The starting design is a 64-residue minibinder set against a hydrolase from the Terrabacteria group.

Target: MDVIDKKRLIVFLDSGDTLVDESTEVRDEDGIVVSADLIPGAAEMVKTLHSLGFTLALVADGDAQSFKNVLSQHRLHDYFDALIISELIKATKPSPRMFKAAIGALNGSEADFARTVMVGNNLSRDIKGANALGIISVFQSWTPRYPHTPADESEQPAYTISEPMQLIELVNRLEMELGAAETEGESSEPRKVRQERQERQERQAKGAGDHAAF

Starting binder: VKIVEFSAEALTREDLFELIDAIISGNLEKFEELDIDVDEFEEVLKERGLEEEEEAKEAIEKLR

Folding the sequences together gives this model.
């Protein structure tokens, strides 16, 4: 008997200025990040998402070694189910390849984009890329480094947070909404149509009580 | 933790079916870009629950 059930919602997280404070990055002579500080609350957010049973993927532009270094520094590496890194994918956000690679790594289909959130601080990359695929876009507004005003509708986020821990309430609510929609979906179109046909036929036989239940 | 390179594991179900269709049609360019052998591809298909699909079986036979 499991204490915590696996969640339906999939969470994609950007790294720089979403989890990691880019202003604190220390680079070696080859330009590889060897250390950095996290944004306040970022470690707790990742660990809490994991403990609640959410599937996590990092979807980040940059060098694989840099992300390995920083995730290892903060002991966050193993909380992610997949790391999608632009150096290895040979594409960058907002290219759909980055988001498709994350879903593919999770053994999913494009139908799974509708149960996925992308959390990021860059409107023209993270938000635009997510919107184009029907991924739920969550703008992390913590940093002033990038624009906060959408340039057009493609950059309009579905939700906005200003600090990492605010994501927890949001994803819990979205998870509940998915559960409600999935339950209604199972009883709505295919089952509902069949059930309504059968109930119409049975109502003539019974003769009462229908408008309370139906 | 899965660290993902551009490979068959990074394909969505839809892209995987596009790859399968290309193989059946004799266009092997996408498959060759993945730099895997047919046994590895069959394992990916199995992981995805596709090993019994007629198109998937046809693609595997084409590669062998």
């Amino acid at each position: 008997m499991d204490v915590i059930d696996k969640k339906r919602l999939i969470v994609f997280l950007d790294s720089g200025d979403t989890l990691v404070d880019e202003s604190t990055e220390v680079r070696d002579e080859d330009g590889i990040v060897v250390s950095a500080d996290l944004i306040p609350g970022a470690a707790e957010m990742v660990k809490t998402l994991h403990s609640l049973g959410f599937t996590l993927a990092l979807v980040a532009d940059g060098d694989a070694q840099s992300f390995k270094n920083v995730l290892s520094q903060h002991r966050l590496h193993d909380y992610f189910d997949a790391l999608i890194i632009s150096e290895l994918i040979k594409a960058t956000k907002p290219s759909p390849r980055m988001f498709k690679a994350a879903i593919g790594a999770l053994n999913g289909s494009e139908a799974d984009f509708a149960r996925t959130v992308m959390v990021g601080n860059n409107l023209s990359r993270d938000i635009k890329g997510a919107n184009a695929l029907g991924i739920i876009s969550v703008f992390q507004s913590w940093t002033p480094r990038y624009p906060h005003t959408p340039a057009d509708e493609s950059e309009q986020p579905a939700y906005t947070i200003s600090e990492p821990m605010q994501l927890i309430e949001l994803v819990n609510r979205l998870e509940m909404e998915l559960g409600a929609a999935e339950t209604e979906g199972e009883s709505s179109e295919p089952r509902k149509v069949r059930q309504e046909r059968q109930e119409r036929q049975e109502r003539q036989a019974k003769g009462a009580g229908d408008h309370a239940a139906f | 933790v899965k660290i993902v390179e551009f490979s068959a594991e990074a394909l969505t179900r839809e892209d995987l079916f596009e790859l399968i269709d290309a193989i059946i049609s004799g266009n092997l360019e996408k498959f060759e870009e993945l730099d895997i052998d047919v046994d590895e591809f069959e394992e990916v298909l199995k992981e995805r629950g596709l090993e019994e699909e007629e198109e998937a079986k046809e693609a595997i036979e084409k590669l062998r």

The binder's first strand pairs with the target strand around Leu83. The following loop and the start of helix 1 run along the target from Arg97 to Glu110, and Arg48 reaches in from helix 2. Residues numbered up to 64 here are the binder's, and all higher numbers are the target's.

Every structure and outcome below is computed by prediction, and none has been measured. Each design is compared with the template, the best design up to that point.

## Design 1: Asp15Asn

Asp15, in helix 1, forms a salt bridge with the target's Lys100 and lies near the like-charged Glu110. With Asn there, the binder is predicted to bind more weakly. Its placement becomes uncertain, which suggests that attraction to Lys100 is worth more than relief from Glu110.

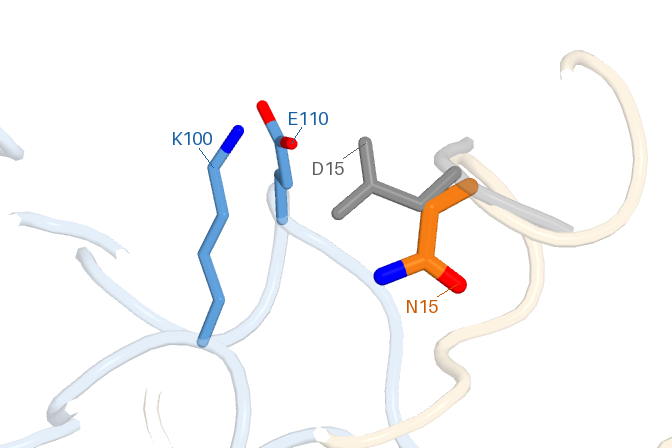
Asp15Asn overlaid on the template's pose near Lys100 and Glu110, with the old side chain gray, the new one orange and target residues blue. In every panel, a dashed line is a polar contact in that particular model; the text counts only contacts that most of the models share.

## Design 2: Glu14Lys

Neighboring Glu14 rests against the target's Ser109 and Glu110 and hydrogen-bonds to the Glu110 backbone, despite their shared charge. Reversing its charge is computed to be unfavorable. No reliable arrangement emerges; the backbone bond may matter more than the repulsion.

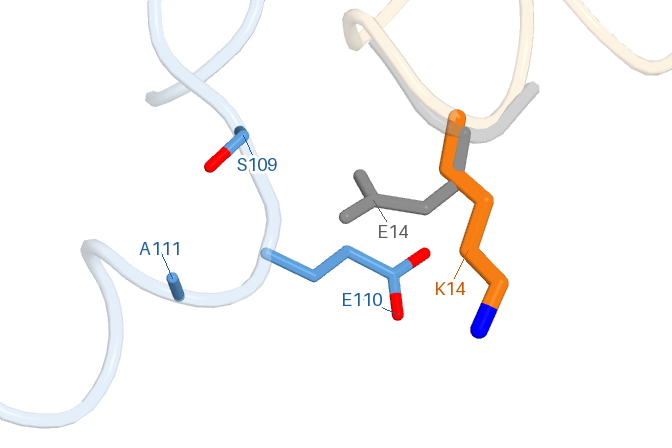
Glu14Lys overlaid on the template's pose near Ser109, Glu110 and Ala111.

## Design 3: Val4Trp/Glu14Leu

Val4, in the binder's strand, pairs with Leu83 and touches Ile84 and Ile89, while Glu14 holds the Glu110 backbone. Predicted affinity is lower for the double edit, and the complex is poorly defined. Trp may crowd a site that fits Val, and Leu has no side-chain hydrogen bonding, but the effects cannot be separated.

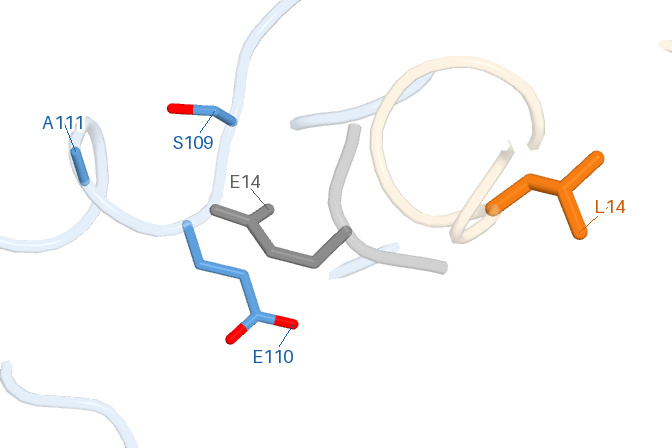
Glu14Leu overlaid on the template's pose near Ser109, Glu110 and Ala111.

## Design 4: Glu9Leu

Glu9, in the loop, meets the target only through a backbone hydrogen bond with Ala105. The edit is expected to hurt, and the binder finds no dependable position. Leu could make the same bond, so the contacts do not explain this.

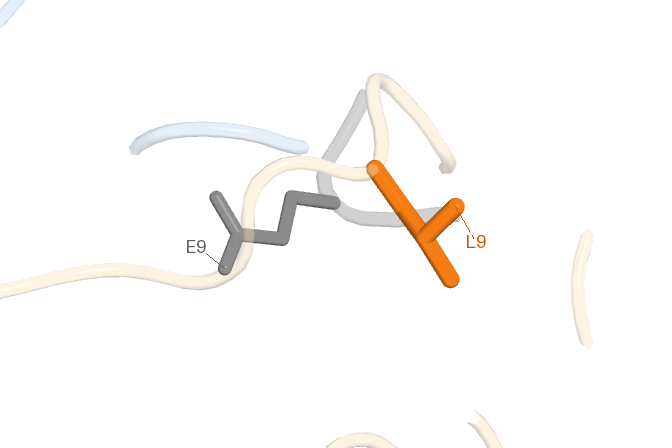
Glu9Leu overlaid on the template's pose, with no target residue close enough to draw.

## Design 5: Arg13Lys

Arg13 opens helix 1, bonding backbone to backbone with the target's Gly108 and touching Ser109. Predicted affinity is essentially unchanged, and the template stays. Lys keeps the backbone bond and leans toward Asn107, so one long cation seems to serve about as well as the other.

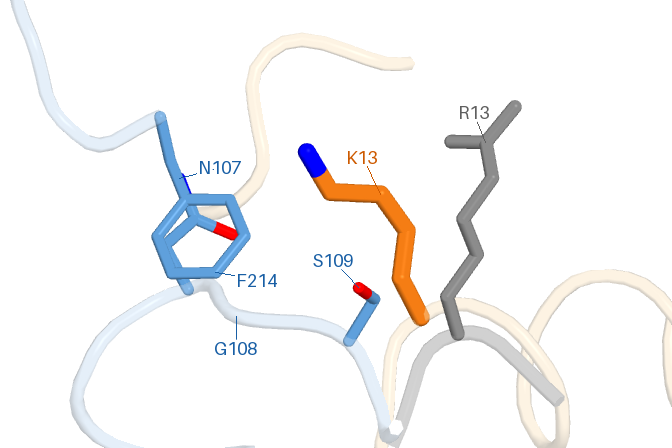
Arg13Lys with the target's Asn107, Gly108 and Ser109.

## Design 6: Glu9Tyr/Glu14Tyr

Two acids become aromatic: Glu9, bonded through its backbone to Ala105, and Glu14, beside Ser109 and Glu110. This design is predicted to bind more weakly, with no trustworthy geometry. Each position has already suffered from a single edit, so either could be responsible.

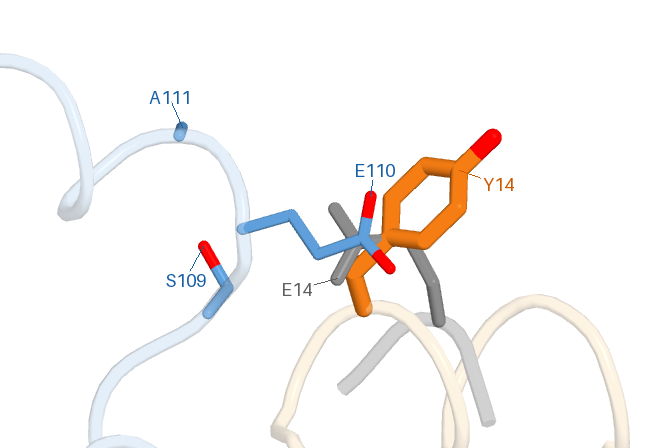
Glu14Tyr with the target's Ser109, Glu110 and Ala111.

## Design 7: Arg48Ser

From helix 2, Arg48 hydrogen-bonds to the target's Asn107 and to the backbone of Gly104. Shortening it to Ser is computed to be unfavorable. The binder's position is left in doubt, probably because Ser cannot reproduce the reach and hydrogen bonding of Arg.

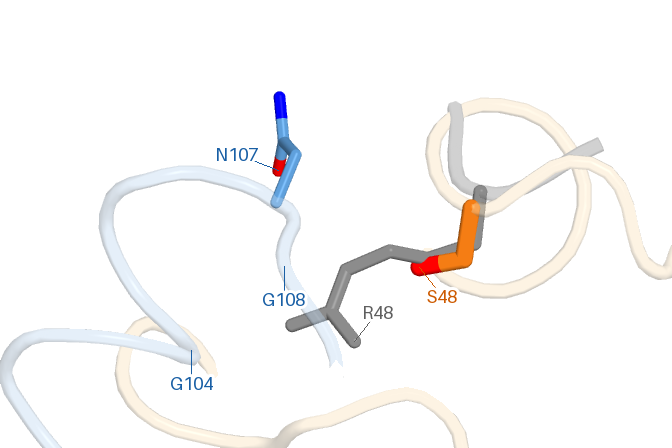
Arg48Ser overlaid on the template's pose near Gly104, Asn107 and Gly108.

## Design 8: Ala10Val

The loop residue Ala10 lies against Ala101 on the target helix. With Val, predicted affinity is lower and the docking is unsettled. A branched side chain may be too large for so close an approach.

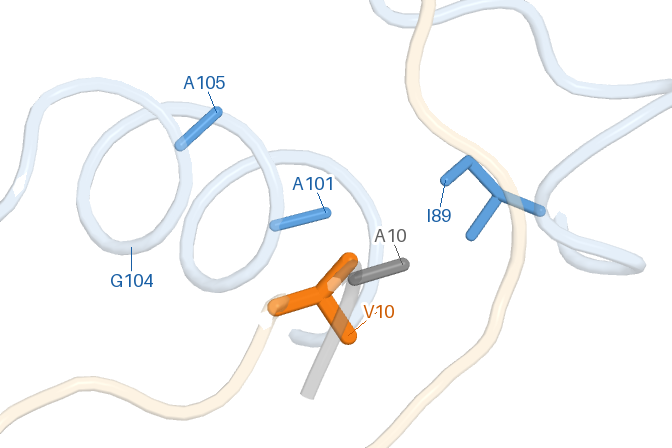
Ala10Val with the target's Ile89, Ala101, Gly104 and Ala105.

## Design 9: Phe6Tyr/Lys46Arg

Phe6, just past the strand, makes a backbone bond with the target's Leu88 and lies against Arg97. Lys46, in helix 2, has no lasting target contact. The pair is predicted to bind far more tightly and becomes the template.

Tyr6 keeps the old contacts and adds Ile89, while Arg46 stays off the interface. Elsewhere, Thr12 gains Ile103, and Val1 trades Asp78 for Ala82. A ring with a polar tip plausibly suits a site between Ile and Arg, but neither edit is tested alone.

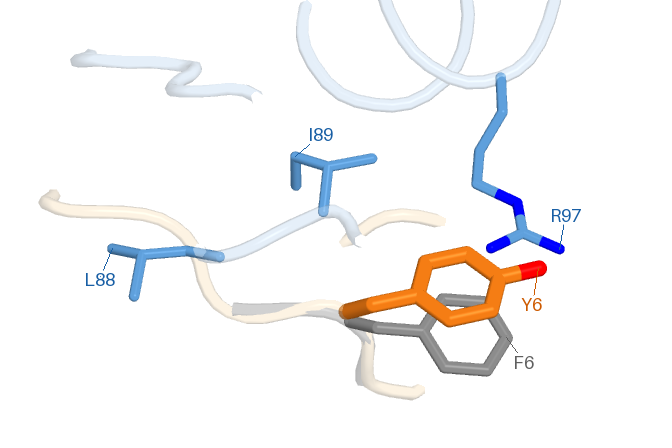
Phe6Tyr with the target's Leu88, Ile89 and Arg97.

## Design 10: Asp15Glu

This edit lengthens Asp15, the salt-bridge partner of Lys100, by one methylene. It is expected to help, and it is carried forward. Glu15 forms a salt bridge with the target's Arg97, and Ala10 gains a backbone hydrogen bond to the same residue. Together with Asp15Asn, this suggests that the site wants a negative charge, preferably with longer reach.

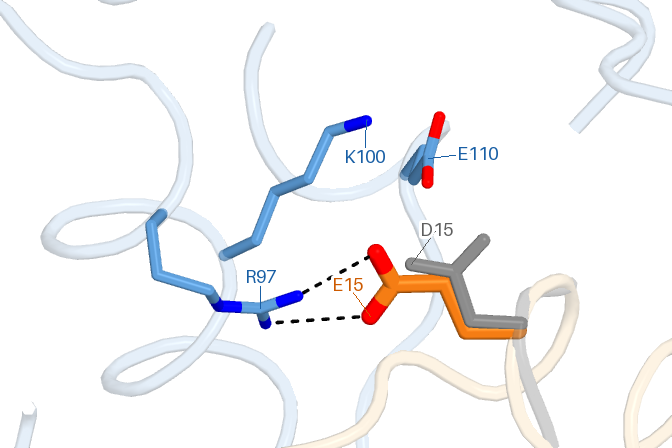
Asp15Glu near Arg97, Lys100 and Glu110, with the old binder overlaid on the new pose.

## Design 11: Ile3Val/Glu9Pro

In the current template, the strand residue Ile3 touches the target's Lys68 and Leu83, and Glu9 bonds to the Ala105 backbone. Predicted affinity is much lower after these two edits.

Val3 retains only Leu83, and Pro9 merely grazes Gly104 and Ala105. Val4 also loses Ala105, and Thr12 its hydrogen bond to Glu110. Proline lacks an amide hydrogen and constrains the backbone, so it may distort the loop, though the smaller Val3 could contribute.

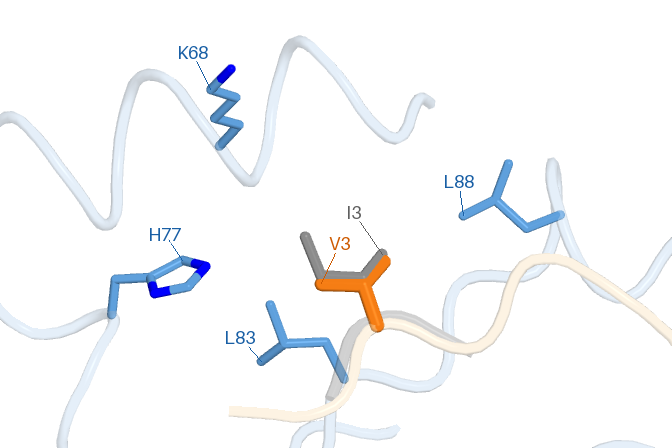
Ile3Val with the target's Lys68, His77, Leu83 and Leu88.

## Design 12: Lys62Glu

Lys62 sits in helix 3, without a persistent target contact. The charge reversal is computed to be about neutral and is not kept. Glu62 is equally uninvolved, which probably explains the indifference.

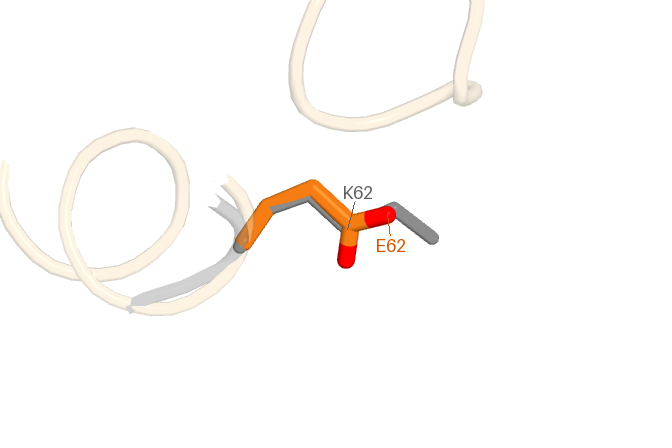
Lys62Glu, with the old binder overlaid on the new pose and no target residue close enough to draw.

## Design 13: Arg13Asn

Besides its contacts with Gly108 and Ser109, Arg13 now forms a salt bridge with the target's Glu196. The Asn design is predicted to bind more tightly and takes over as template.

The salt bridge goes, but Asn13 keeps the backbone pairing, sits against Gly108 and Ser109, and adds hydrogen bonds to Ser109 and the Gly108 backbone. A short amide seems to match this target loop better than Arg or Lys.

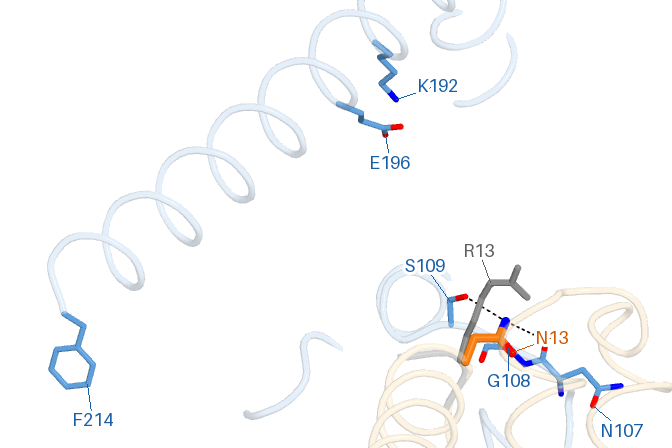
Arg13Asn with the target's Gly108, Ser109 and Glu196.

## Design 14: Ala10Gly

Ala10 now bonds through its backbone to Arg97 as well as touching Ala101. Removing its methyl group is expected to hurt. Gly10 keeps the bond but loses Ala101, and Val1 and Val4 shed some contacts. Since Val also lowers predicted affinity here, one methyl appears to be the size that fits.

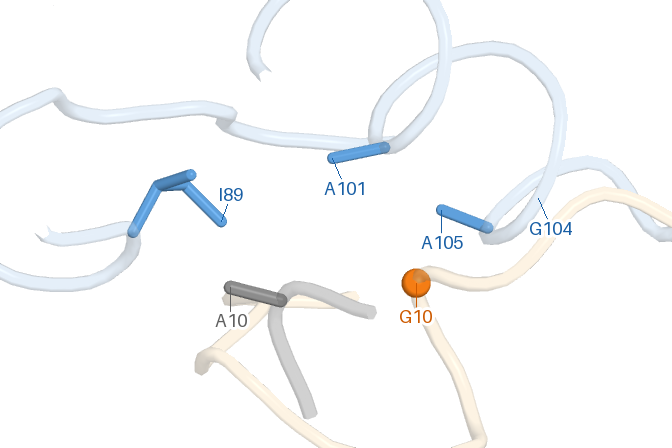
Ala10Gly with the target's Ile89, Ala101, Gly104 and Ala105.

## Design 15: Glu14Lys

The charge reversal returns on the newer template, where Glu14 still bonds to the Glu110 backbone. Again the binder is predicted to bind more weakly.

This time the contacts can be read. Lys14 touches Glu110 without a salt bridge, and a backbone hydrogen bond with Ser109 replaces the old bond. Asn13 gains a bond to Asn107, but Val4 and Glu9 lose Ala105 and Tyr6 loses Arg97. Glu14 may therefore help to seat the whole loop.

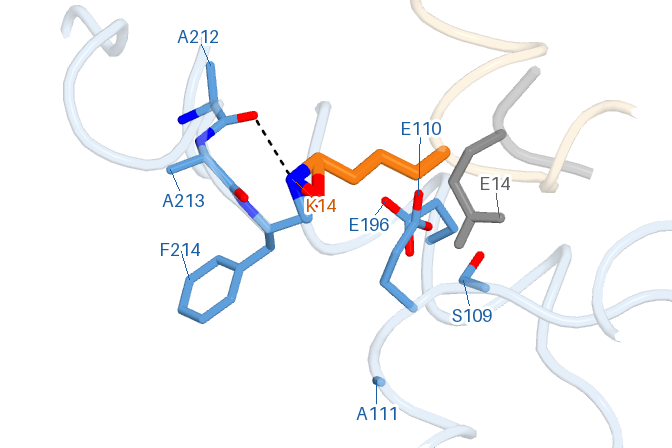
Glu14Lys with the target's Ser109, Glu110 and Ala111.

## Design 16: Thr12Glu

Thr12, at the end of the loop, nestles among the target's Lys100, Ile103 and Glu110 and hydrogen-bonds to Glu110. The edit is computed to be strongly unfavorable, leaving no credible model of the complex. A longer, charged side chain probably crowds this site and repels Glu110.

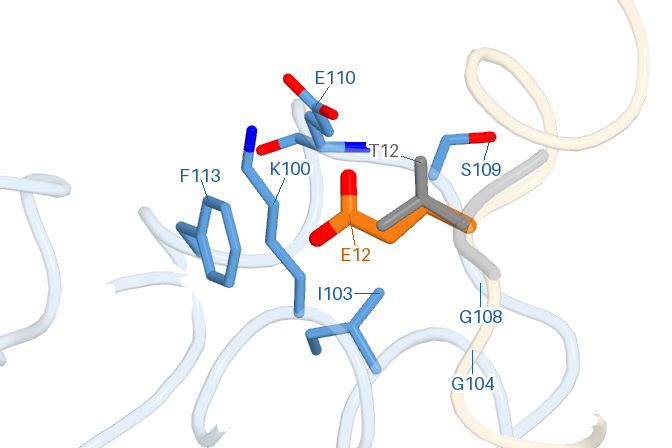
Thr12Glu overlaid on the template's pose near Lys100, Ile103 and Glu110.

## Design 17: Arg48Lys

Arg48 touches and hydrogen-bonds to both Gly104 and Asn107 of the target. With Lys, predicted affinity is far lower. Lys48 keeps the Gly104 backbone bond but no longer bonds to Asn107, and Asn13 loses its bond to Ser109. Taken with Arg48Ser, this suggests that the site needs the multiple donors of a guanidinium group, beyond charge and length.

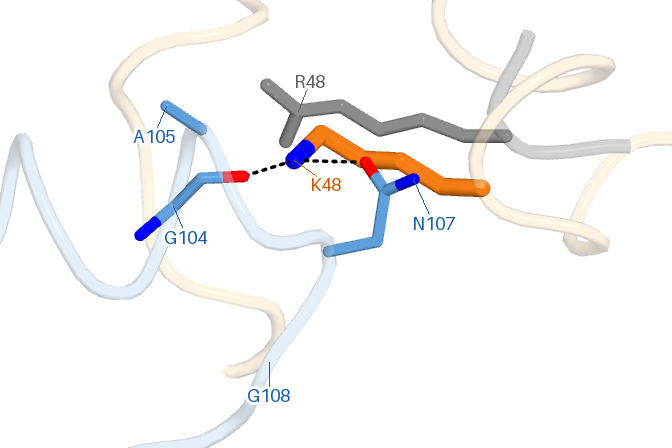
Arg48Lys with the target's Gly104, Ala105, Asn107 and Gly108.

## What the predictions favor

The best design overall is design 13, carrying Phe6Tyr/Arg13Asn/Asp15Glu/Lys46Arg. It is predicted to bind far more tightly than the start, with a confidently modelled interface.

Final binder: VKIVEYSAEALTNEELFELIDAIISGNLEKFEELDIDVDEFEEVLRERGLEEEEEAKEAIEKLR

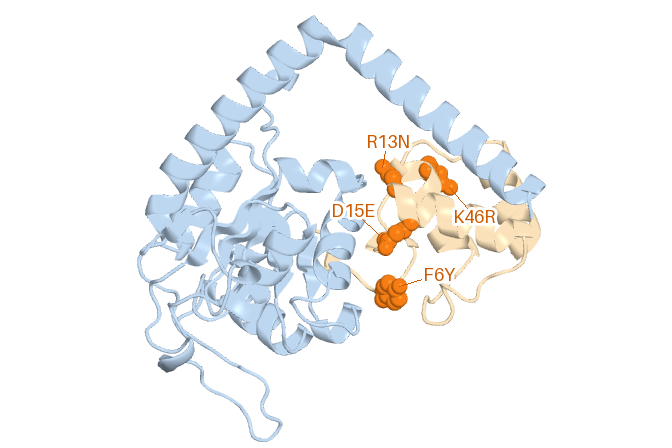
The final complex, with the target pale blue, the binder pale orange and side chains that differ from the start as orange spheres.

The predictions favor a binder strand paired at the target's Leu83, with Ile3 and Val4 as its nonpolar contacts. Tyr6 lies against Ile89 and Arg97, although its benefit is seen only alongside Arg46. In the loop they favor keeping Glu9, a single methyl at position 10 against Ala101, and the small, polar Thr12 beside Glu110.

Helix 1 does best with a short amide at 13 for Gly108 and Ser109, Glu14 for the Glu110 backbone, and a long acid at 15, which in the final model bridges both Arg97 and Lys100. Position 48 calls for Arg to span Gly104 and Asn107.

The changes to avoid are resizing Ala10, putting Leu at 9 or Glu at 12, neutralizing position 15, and replacing Arg48, even with Lys. Trp4 and Pro9 are suspect but appear only in double edits. Pairing charges by eye is also a poor guide on this surface: the predictions prefer Glu to Lys at position 14, right beside the target's Glu110.